Designing a minibinder against a bacterial class IV adenylate cyclase

The target is a bacterial class IV adenylate cyclase, an enzyme that makes cyclic AMP from ATP.

Target sequence: MKRNVEIKAAVADLAAIEEKAAKLADQGPTILEQEDVFFRCPHGRLKLRRLSDRAELIAYERPDAAGPKQSRYVVYRTDDPDGLQNALTLALGVRGVVRKRRTLYLIGATRVHLDRVEGLGDFVELEVLLAEGQDPGEGFAAAQHLMAELGISKGQLVEGAYIDLLEKP

Starting binder, 79 residues: MDLTPAEAAEILSGMGEAAAEFQYLWIKLDLDDPASLARMIRFLADYLEKNPEKRDTPPFQKAAEYFDALKAELARVLQ

In silico complex, binder last:
Amino acid sequence: MKRNVEIKAAVADLAAIEEKAAKLADQGPTILEQEDVFFRCPHGRLKLRRLSDRAELIAYERPDAAGPKQSRYVVYRTDDPDGLQNALTLALGVRGVVRKRRTLYLIGATRVHLDRVEGLGDFVELEVLLAEGQDPGEGFAAAQHLMAELGISKGQLVEGAYIDLLEKP
Amino acid sequence: MDLTPAEAAEILSGMGEAAAEFQYLWIKLDLDDPASLARMIRFLADYLEKNPEKRDTPPFQKAAEYFDALKAELARVLQ
């Protein structure tokens, strides 16, 4: 089971943040066009993610509001995303669709996602991968240091997944 | 009187499992809202009381300084 610290910020000038991220990066950019179809389900989240070269069914549990965001997730790659989507749509119904262009940089153990999200605007997500046994406080501190280097203030931080944000006025 | 990013990172680095709640409360903190101040003050009081073994570490000491500053701010706002 993987553990991550995740932080999301709304940003006005994504290009300026990308310039800083590129200077700090060990790897990147990697550009991904993602379409996530979310299905209704009683617990956690279920989505079919379409990428240019693959499609994945992703199920993950939503943690409580407090504490590090813990990844309890399953990824299932499908060769028939249309058939799978049809079956899940019939059985569960579609909650919504999130489309984004994501630019990924790697800075140490941190994935820096620069997202242009259709219908919402621009965001930065930091995902700090915690080593086995690593203190979550160290992950939060690392994320906070990187926010400062990228020029992201706490006033820009948002909660929730993009699907949650799209559903709110 | 809000924390700088570096100060927040220092406090967070020492909090272990408490770090997520600290960050949540800090993101929501409104220095003009007594209820917001009170929630963070209550959290910090509990954290400081329950972790005396950390009292000589810089992250704990910074958290204690912040706790005292927030109490002063609450007193000012309630004036």

The site centers on the target helix spanning Pro136 to Ala148, with the following stretch to Glu159 and neighboring strand and loop residues. All structures and binding outcomes here are computed predictions, with no laboratory measurement behind them. Each variant is built on the reference, the best design so far, and compared with it. Mutations always refer to the binder.

Q: Binder Glu21, in helix 2, only grazes target Gly67. What does E21D do?

A: Predicted binding is about the same, so the reference stays. Asp21 makes no lasting target contact, and binder Glu17 leaves target Pro136. Shortening so peripheral a side chain probably costs little.

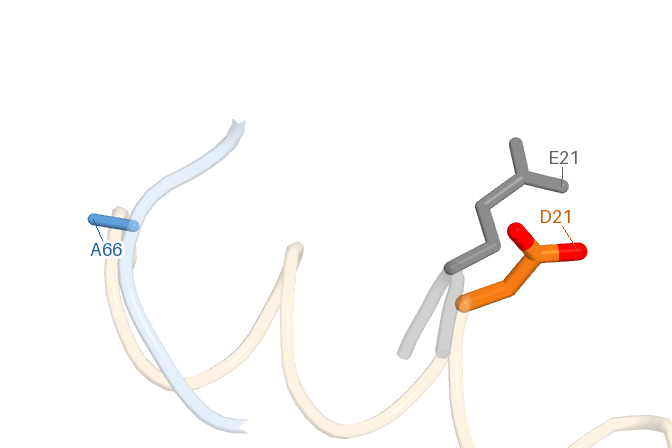
E21D near target Ala66, with the old side chain gray, the new one orange and target residues blue. In every panel, a dashed line is a polar contact in that particular model; the text counts only contacts that most of the models share.

Q: In helix 2, binder Gln23 rests on target Phe140, while Trp26 lies against target Gln144 and Lys154, with a backbone hydrogen bond to the latter. How does Q23I/W26A fare?

A: It is predicted to bind more weakly and is dropped. No reliable bound arrangement emerges. Losing tryptophan's broad ring is a plausible cause, but Ile23 may share the blame.

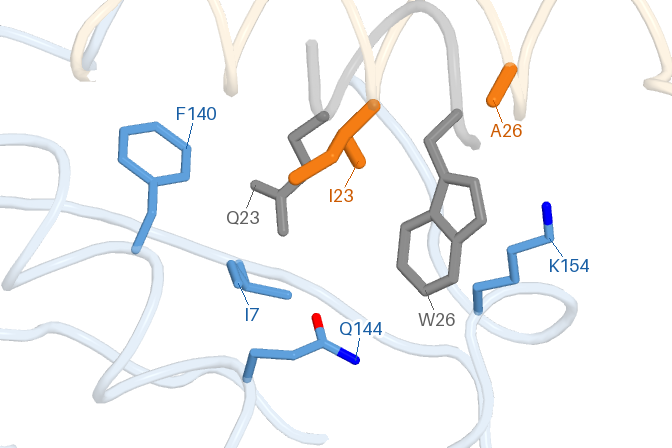
Q23I/W26A with target Ile7, Phe140, Gln144 and Lys154.

Q: Binder Tyr24, in helix 2, brushes target Glu159, and loop residue Leu29 brushes target Lys154. What follows from Y24H/L29F?

A: The model expects it to bind more weakly, and the reference stands. Its placement is uncertain, and such faint original contacts do not explain the loss.

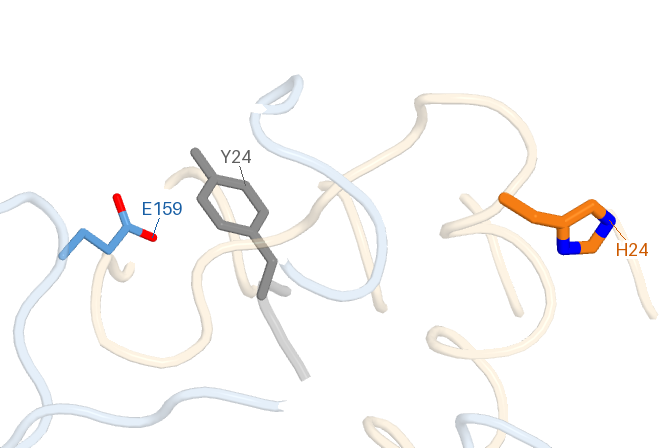
Y24H beside target Glu159.

Q: Binder Ala19, in helix 2, sits against target Phe140, and Glu21 skims target Gly67. What about A19T/E21M?

A: This pair is predicted to bind more weakly and is set aside. It finds no dependable position on the target. Threonine's branch may fit poorly beside the ring, though Met21 could also matter.

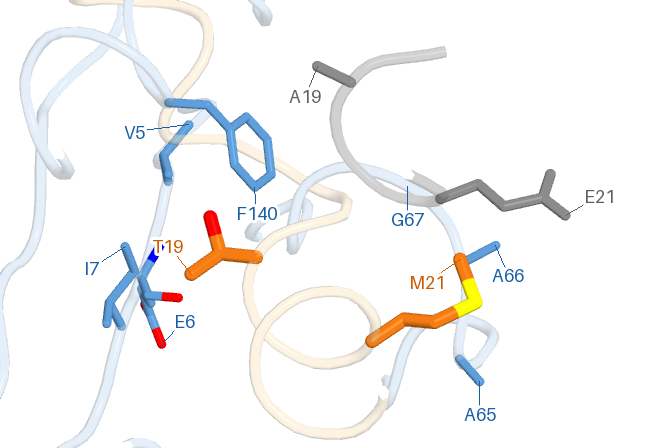
A19T/E21M with target residues including Ile7, Gly67 and Phe140.

Q: A19S/L29E changes the binder alanine on target Phe140 and the leucine near target Lys154. What is the result?

A: The variant is predicted to bind more weakly and is not kept. The model cannot place it confidently. Serine's hydroxyl may suit an aromatic face less than a plain methyl does, but Glu29's effect cannot be separated out.

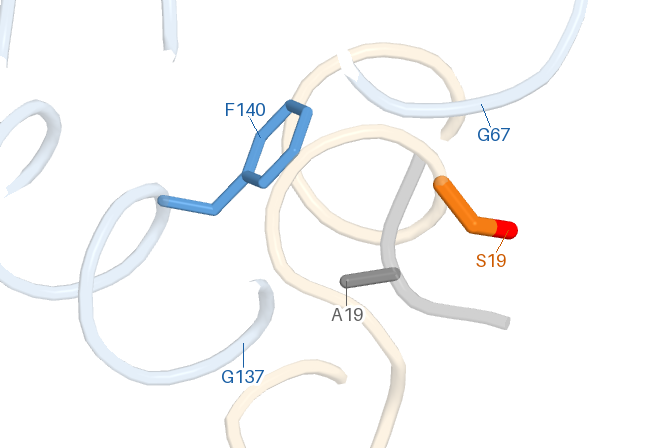
A19S with target Gly67, Gly137 and Phe140.

Q: What happens with A19L alone, at the binder's contact with target Phe140?

A: It is predicted to bind more weakly, so alanine stays. No convincing complex forms. Since leucine is also nonpolar, the likely problem is size: a methyl group may be all that fits.

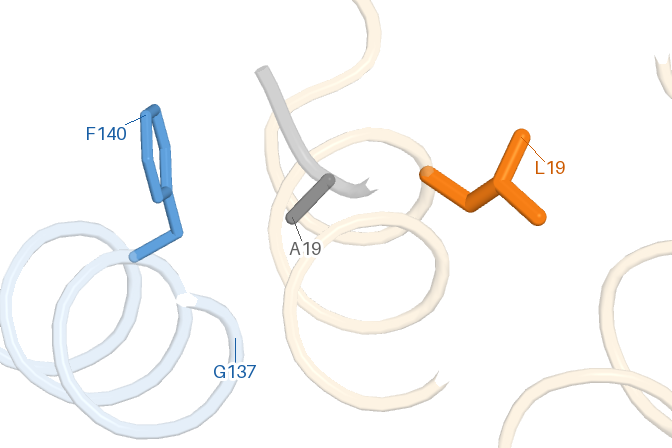
A19L beside target Gly137 and Phe140.

Q: Binder Gln23 also leans on target Phe140. What does Q23Y do?

A: It is predicted to bind more tightly and becomes the reference. Tyr23 keeps the Phe140 contact and hydrogen-bonds to target Gln144, while binder Pro5 eases away from target Ala148. Tyrosine probably suits this mixed surface by offering both a ring and a hydroxyl.

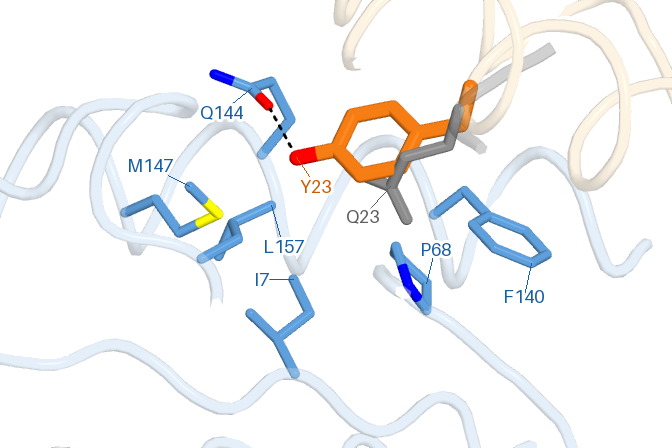
Q23Y with target residues including Ile7, Phe140, Gln144 and Leu157.

Q: Binder Glu17, in the loop between helices 1 and 2, touches target Pro136. How does E17M compare?

A: By prediction it binds more weakly, and Glu17 is retained. The binding geometry becomes uncertain. Methionine could cover a proline too, so the lost charge may be what matters.

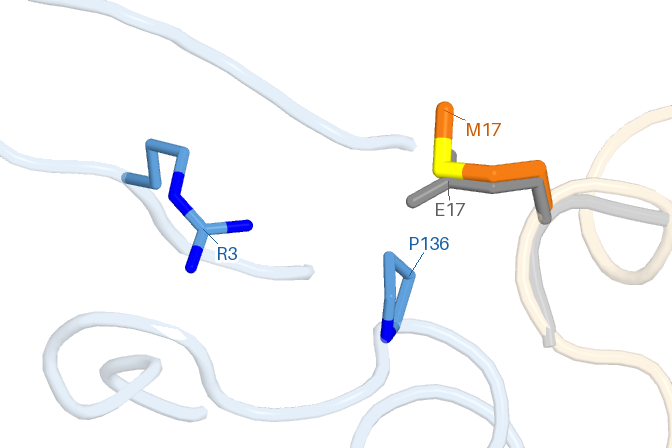
E17M near target Arg3 and Pro136.

Q: Binder Pro5, in helix 1, now hardly reaches target Gln144 and Ala148, while Ile27, in helix 2, contacts target Leu157. What comes of P5M/I27V?

A: The pair is predicted to bind far more tightly and takes over as the reference. Met5 nestles among target Gln144, Met147, Ala148, Ile152, Ser153, Lys154 and Leu157, and makes a backbone hydrogen bond with Gln144. Val27 touches target Leu157 and Glu159.

Binder Leu12, Tyr24 and Trp26 gain contact with target Gln144, Glu159 and Leu157, respectively, while binder Lys28 loses its salt bridge to Glu159. The flexible methionine seems to fill a largely nonpolar pocket, though this variant alone cannot divide the credit.

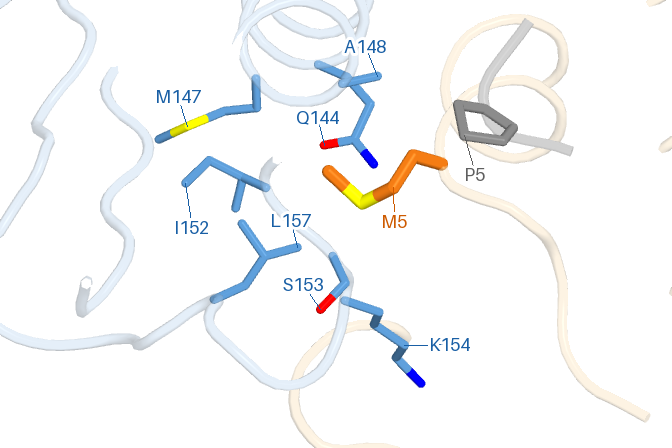
P5M among target residues including Gln144, Met147, Ile152 and Leu157.

Q: Binder Met5 occupies that pocket, and Leu12, further along helix 1, meets target Phe140, Ala141 and Gln144. What is the effect of M5Q/L12Y?

A: It is predicted to bind far more weakly and is discarded. No trustworthy bound structure results. A polar amide may suit the pocket poorly, tyrosine may crowd the target helix, or both.

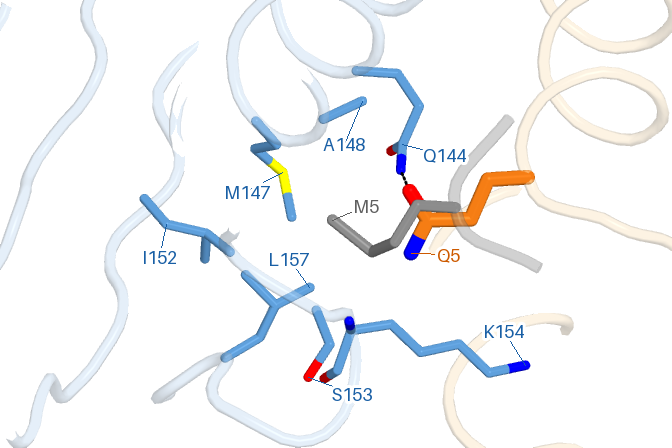
M5Q with target residues including Gln144, Met147, Ile152 and Leu157.

Q: Binder Ala19 still faces target Phe140, and Glu21 has no persistent partner. How does A19L/E21R fare?

A: The prediction is that it binds far more weakly, leaving the reference unchanged. Its position on the target is unresolved. This agrees with the earlier A19L result, although the charge reversal may add to the loss.

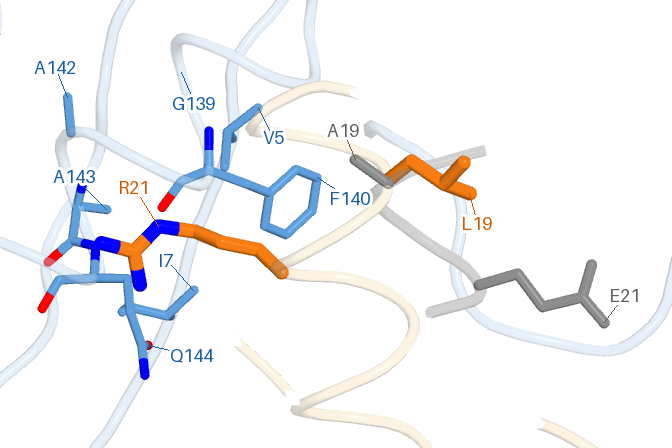
A19L/E21R with target residues including Val5, Ile7, Phe140 and Gln144.

Q: Binder Met5 reaches toward target Met147, Ile152 and Leu157. What does M5N do by itself?

A: It is predicted to bind far more weakly, so methionine stays. Asn5 hydrogen-bonds to target Gln144 and touches Ala148 but leaves the rest of the pocket. Binder Tyr24 and Val27 lose target Glu159, and Trp26 loses target Leu157. The return of binder Lys28's salt bridge does not compensate. This single change suggests that long, nonpolar Met5 anchors the interface.

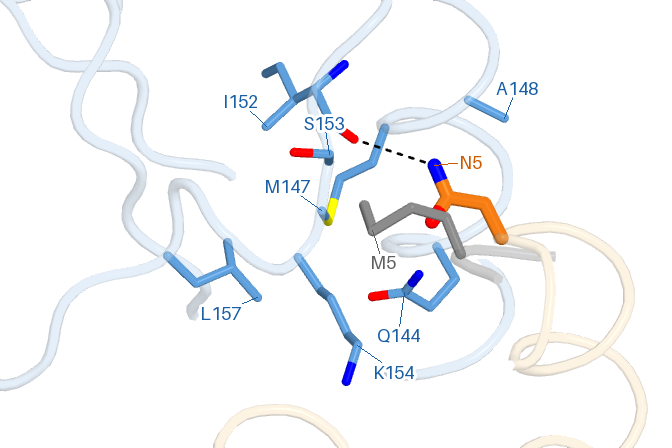
M5N with target residues including Gln144, Met147, Ala148 and Leu157.

Q: Binder Tyr24 now lies against target Glu159. What about Y24S?

A: This variant is predicted to bind more tightly and is the new reference. Ser24 hydrogen-bonds to Glu159. A compact hydroxyl donor probably suits the carboxylate better than a bulky ring does.

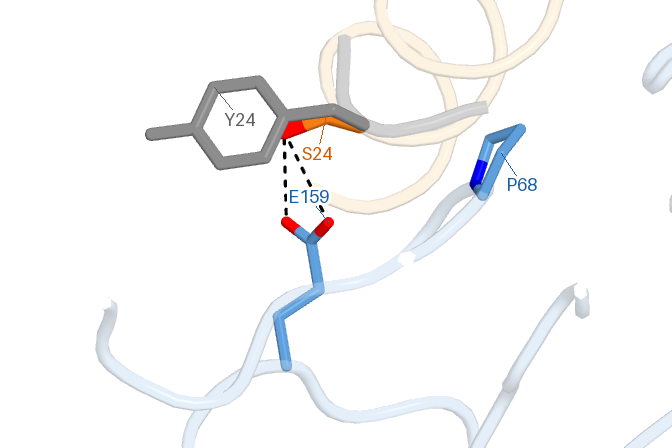
Y24S with target Pro68 and Glu159.

Q: Neither binder Ala6, in helix 1, nor Leu48, in helix 3, has a stable target contact. What does A6L/L48F do?

A: Together they are predicted to bind more tightly, and both enter the reference. Leu6 reaches target His145 and Ala148, plausibly burying more nonpolar surface. Phe48 stays off the interface but could act through the binder's fold, so neither mutation gets sole credit.

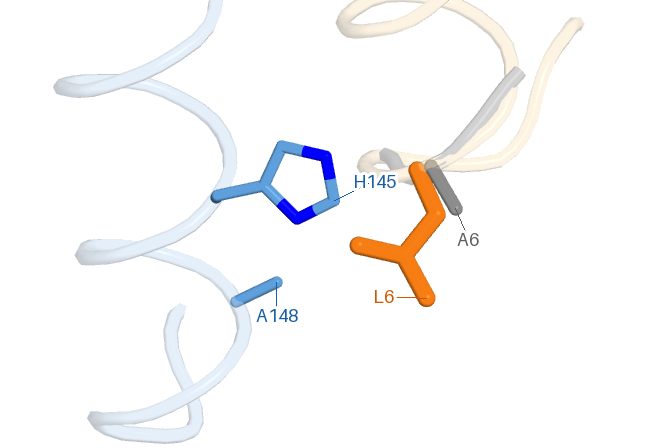
A6L beside target His145 and Ala148.

Q: Binder Glu17 now forms a salt bridge with target Arg3 and touches Pro136, while Ala20, in helix 2, meets target Phe140. How does E17P/A20M compare?

A: The model has it binding more weakly, and it is not adopted. Pro17 contacts target Pro68 instead, and Met20 adds target Lys69 while keeping Phe140. Losing the acid may hurt, as with E17M, but Met20's role is unresolved.

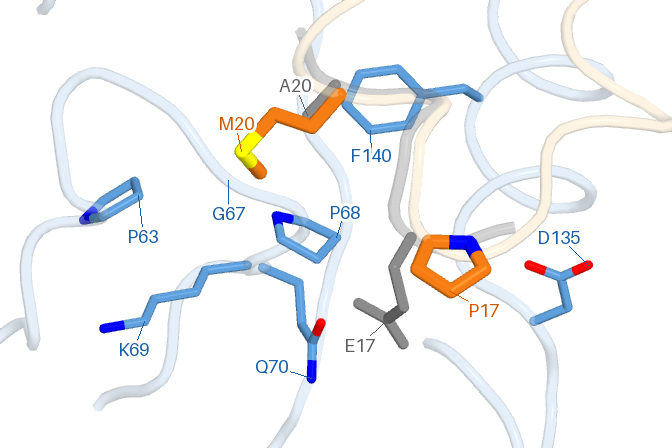
E17P/A20M with target residues including Pro68, Lys69 and Phe140.

Q: Binder Ala9, in helix 1, sits against target Ala141, Gln144 and His145. What happens with A9V?

A: It is predicted to bind more weakly, so Ala9 remains. Val9 keeps the same partners. Binder Met5 and Leu12 pick up target Ala148 and Ala141, respectively, but Leu6 loses target His145. The contacts give no clear explanation; branched valine may fit less well between closely spaced helices.

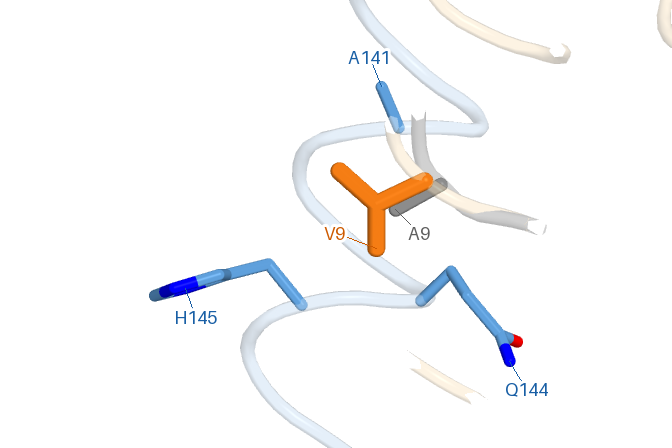
A9V against target Ala141, Gln144 and His145.

The best design overall carries P5M/A6L/Q23Y/Y24S/I27V/L48F. It is predicted to bind far more tightly than the start, with a confidently modelled interface.

Final sequence: MDLTMLEAAEILSGMGEAAAEFYSLWVKLDLDDPASLARMIRFLADYFEKNPEKRDTPPFQKAAEYFDALKAELARVLQ

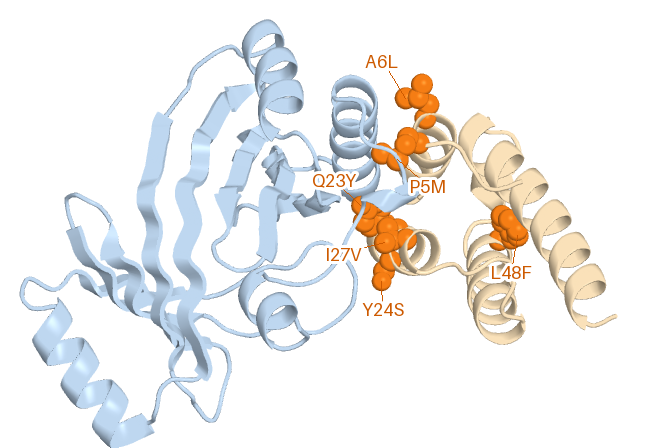
The final complex, with the target pale blue, the binder pale orange and side chains that differ from the start as orange spheres.

The predictions favor a long, nonpolar methionine at binder position 5, in the pocket lined by target Met147, Ile152 and Leu157. They also favor tyrosine at 23, which in the final model lies against target Ile7, Phe140 and Leu157, without its earlier bond to Gln144. Alanine is preferred at binder positions 9 and 19, close against the target helix, and serine at 24 for a hydrogen bond to target Glu159.

Binder Leu6, Leu12, Ala20, Trp26 and Val27 supply further nonpolar packing, though none is tested alone. At the edges, binder Asp2 and Glu17 pair with target Lys154 and Arg3, and the backbones of binder Gly16 and Trp26 hydrogen-bond to target Gly137 and Lys154. The predictions argue against polar amides at binder position 5, extra bulk at 9 or 19, and removing the acid at 17.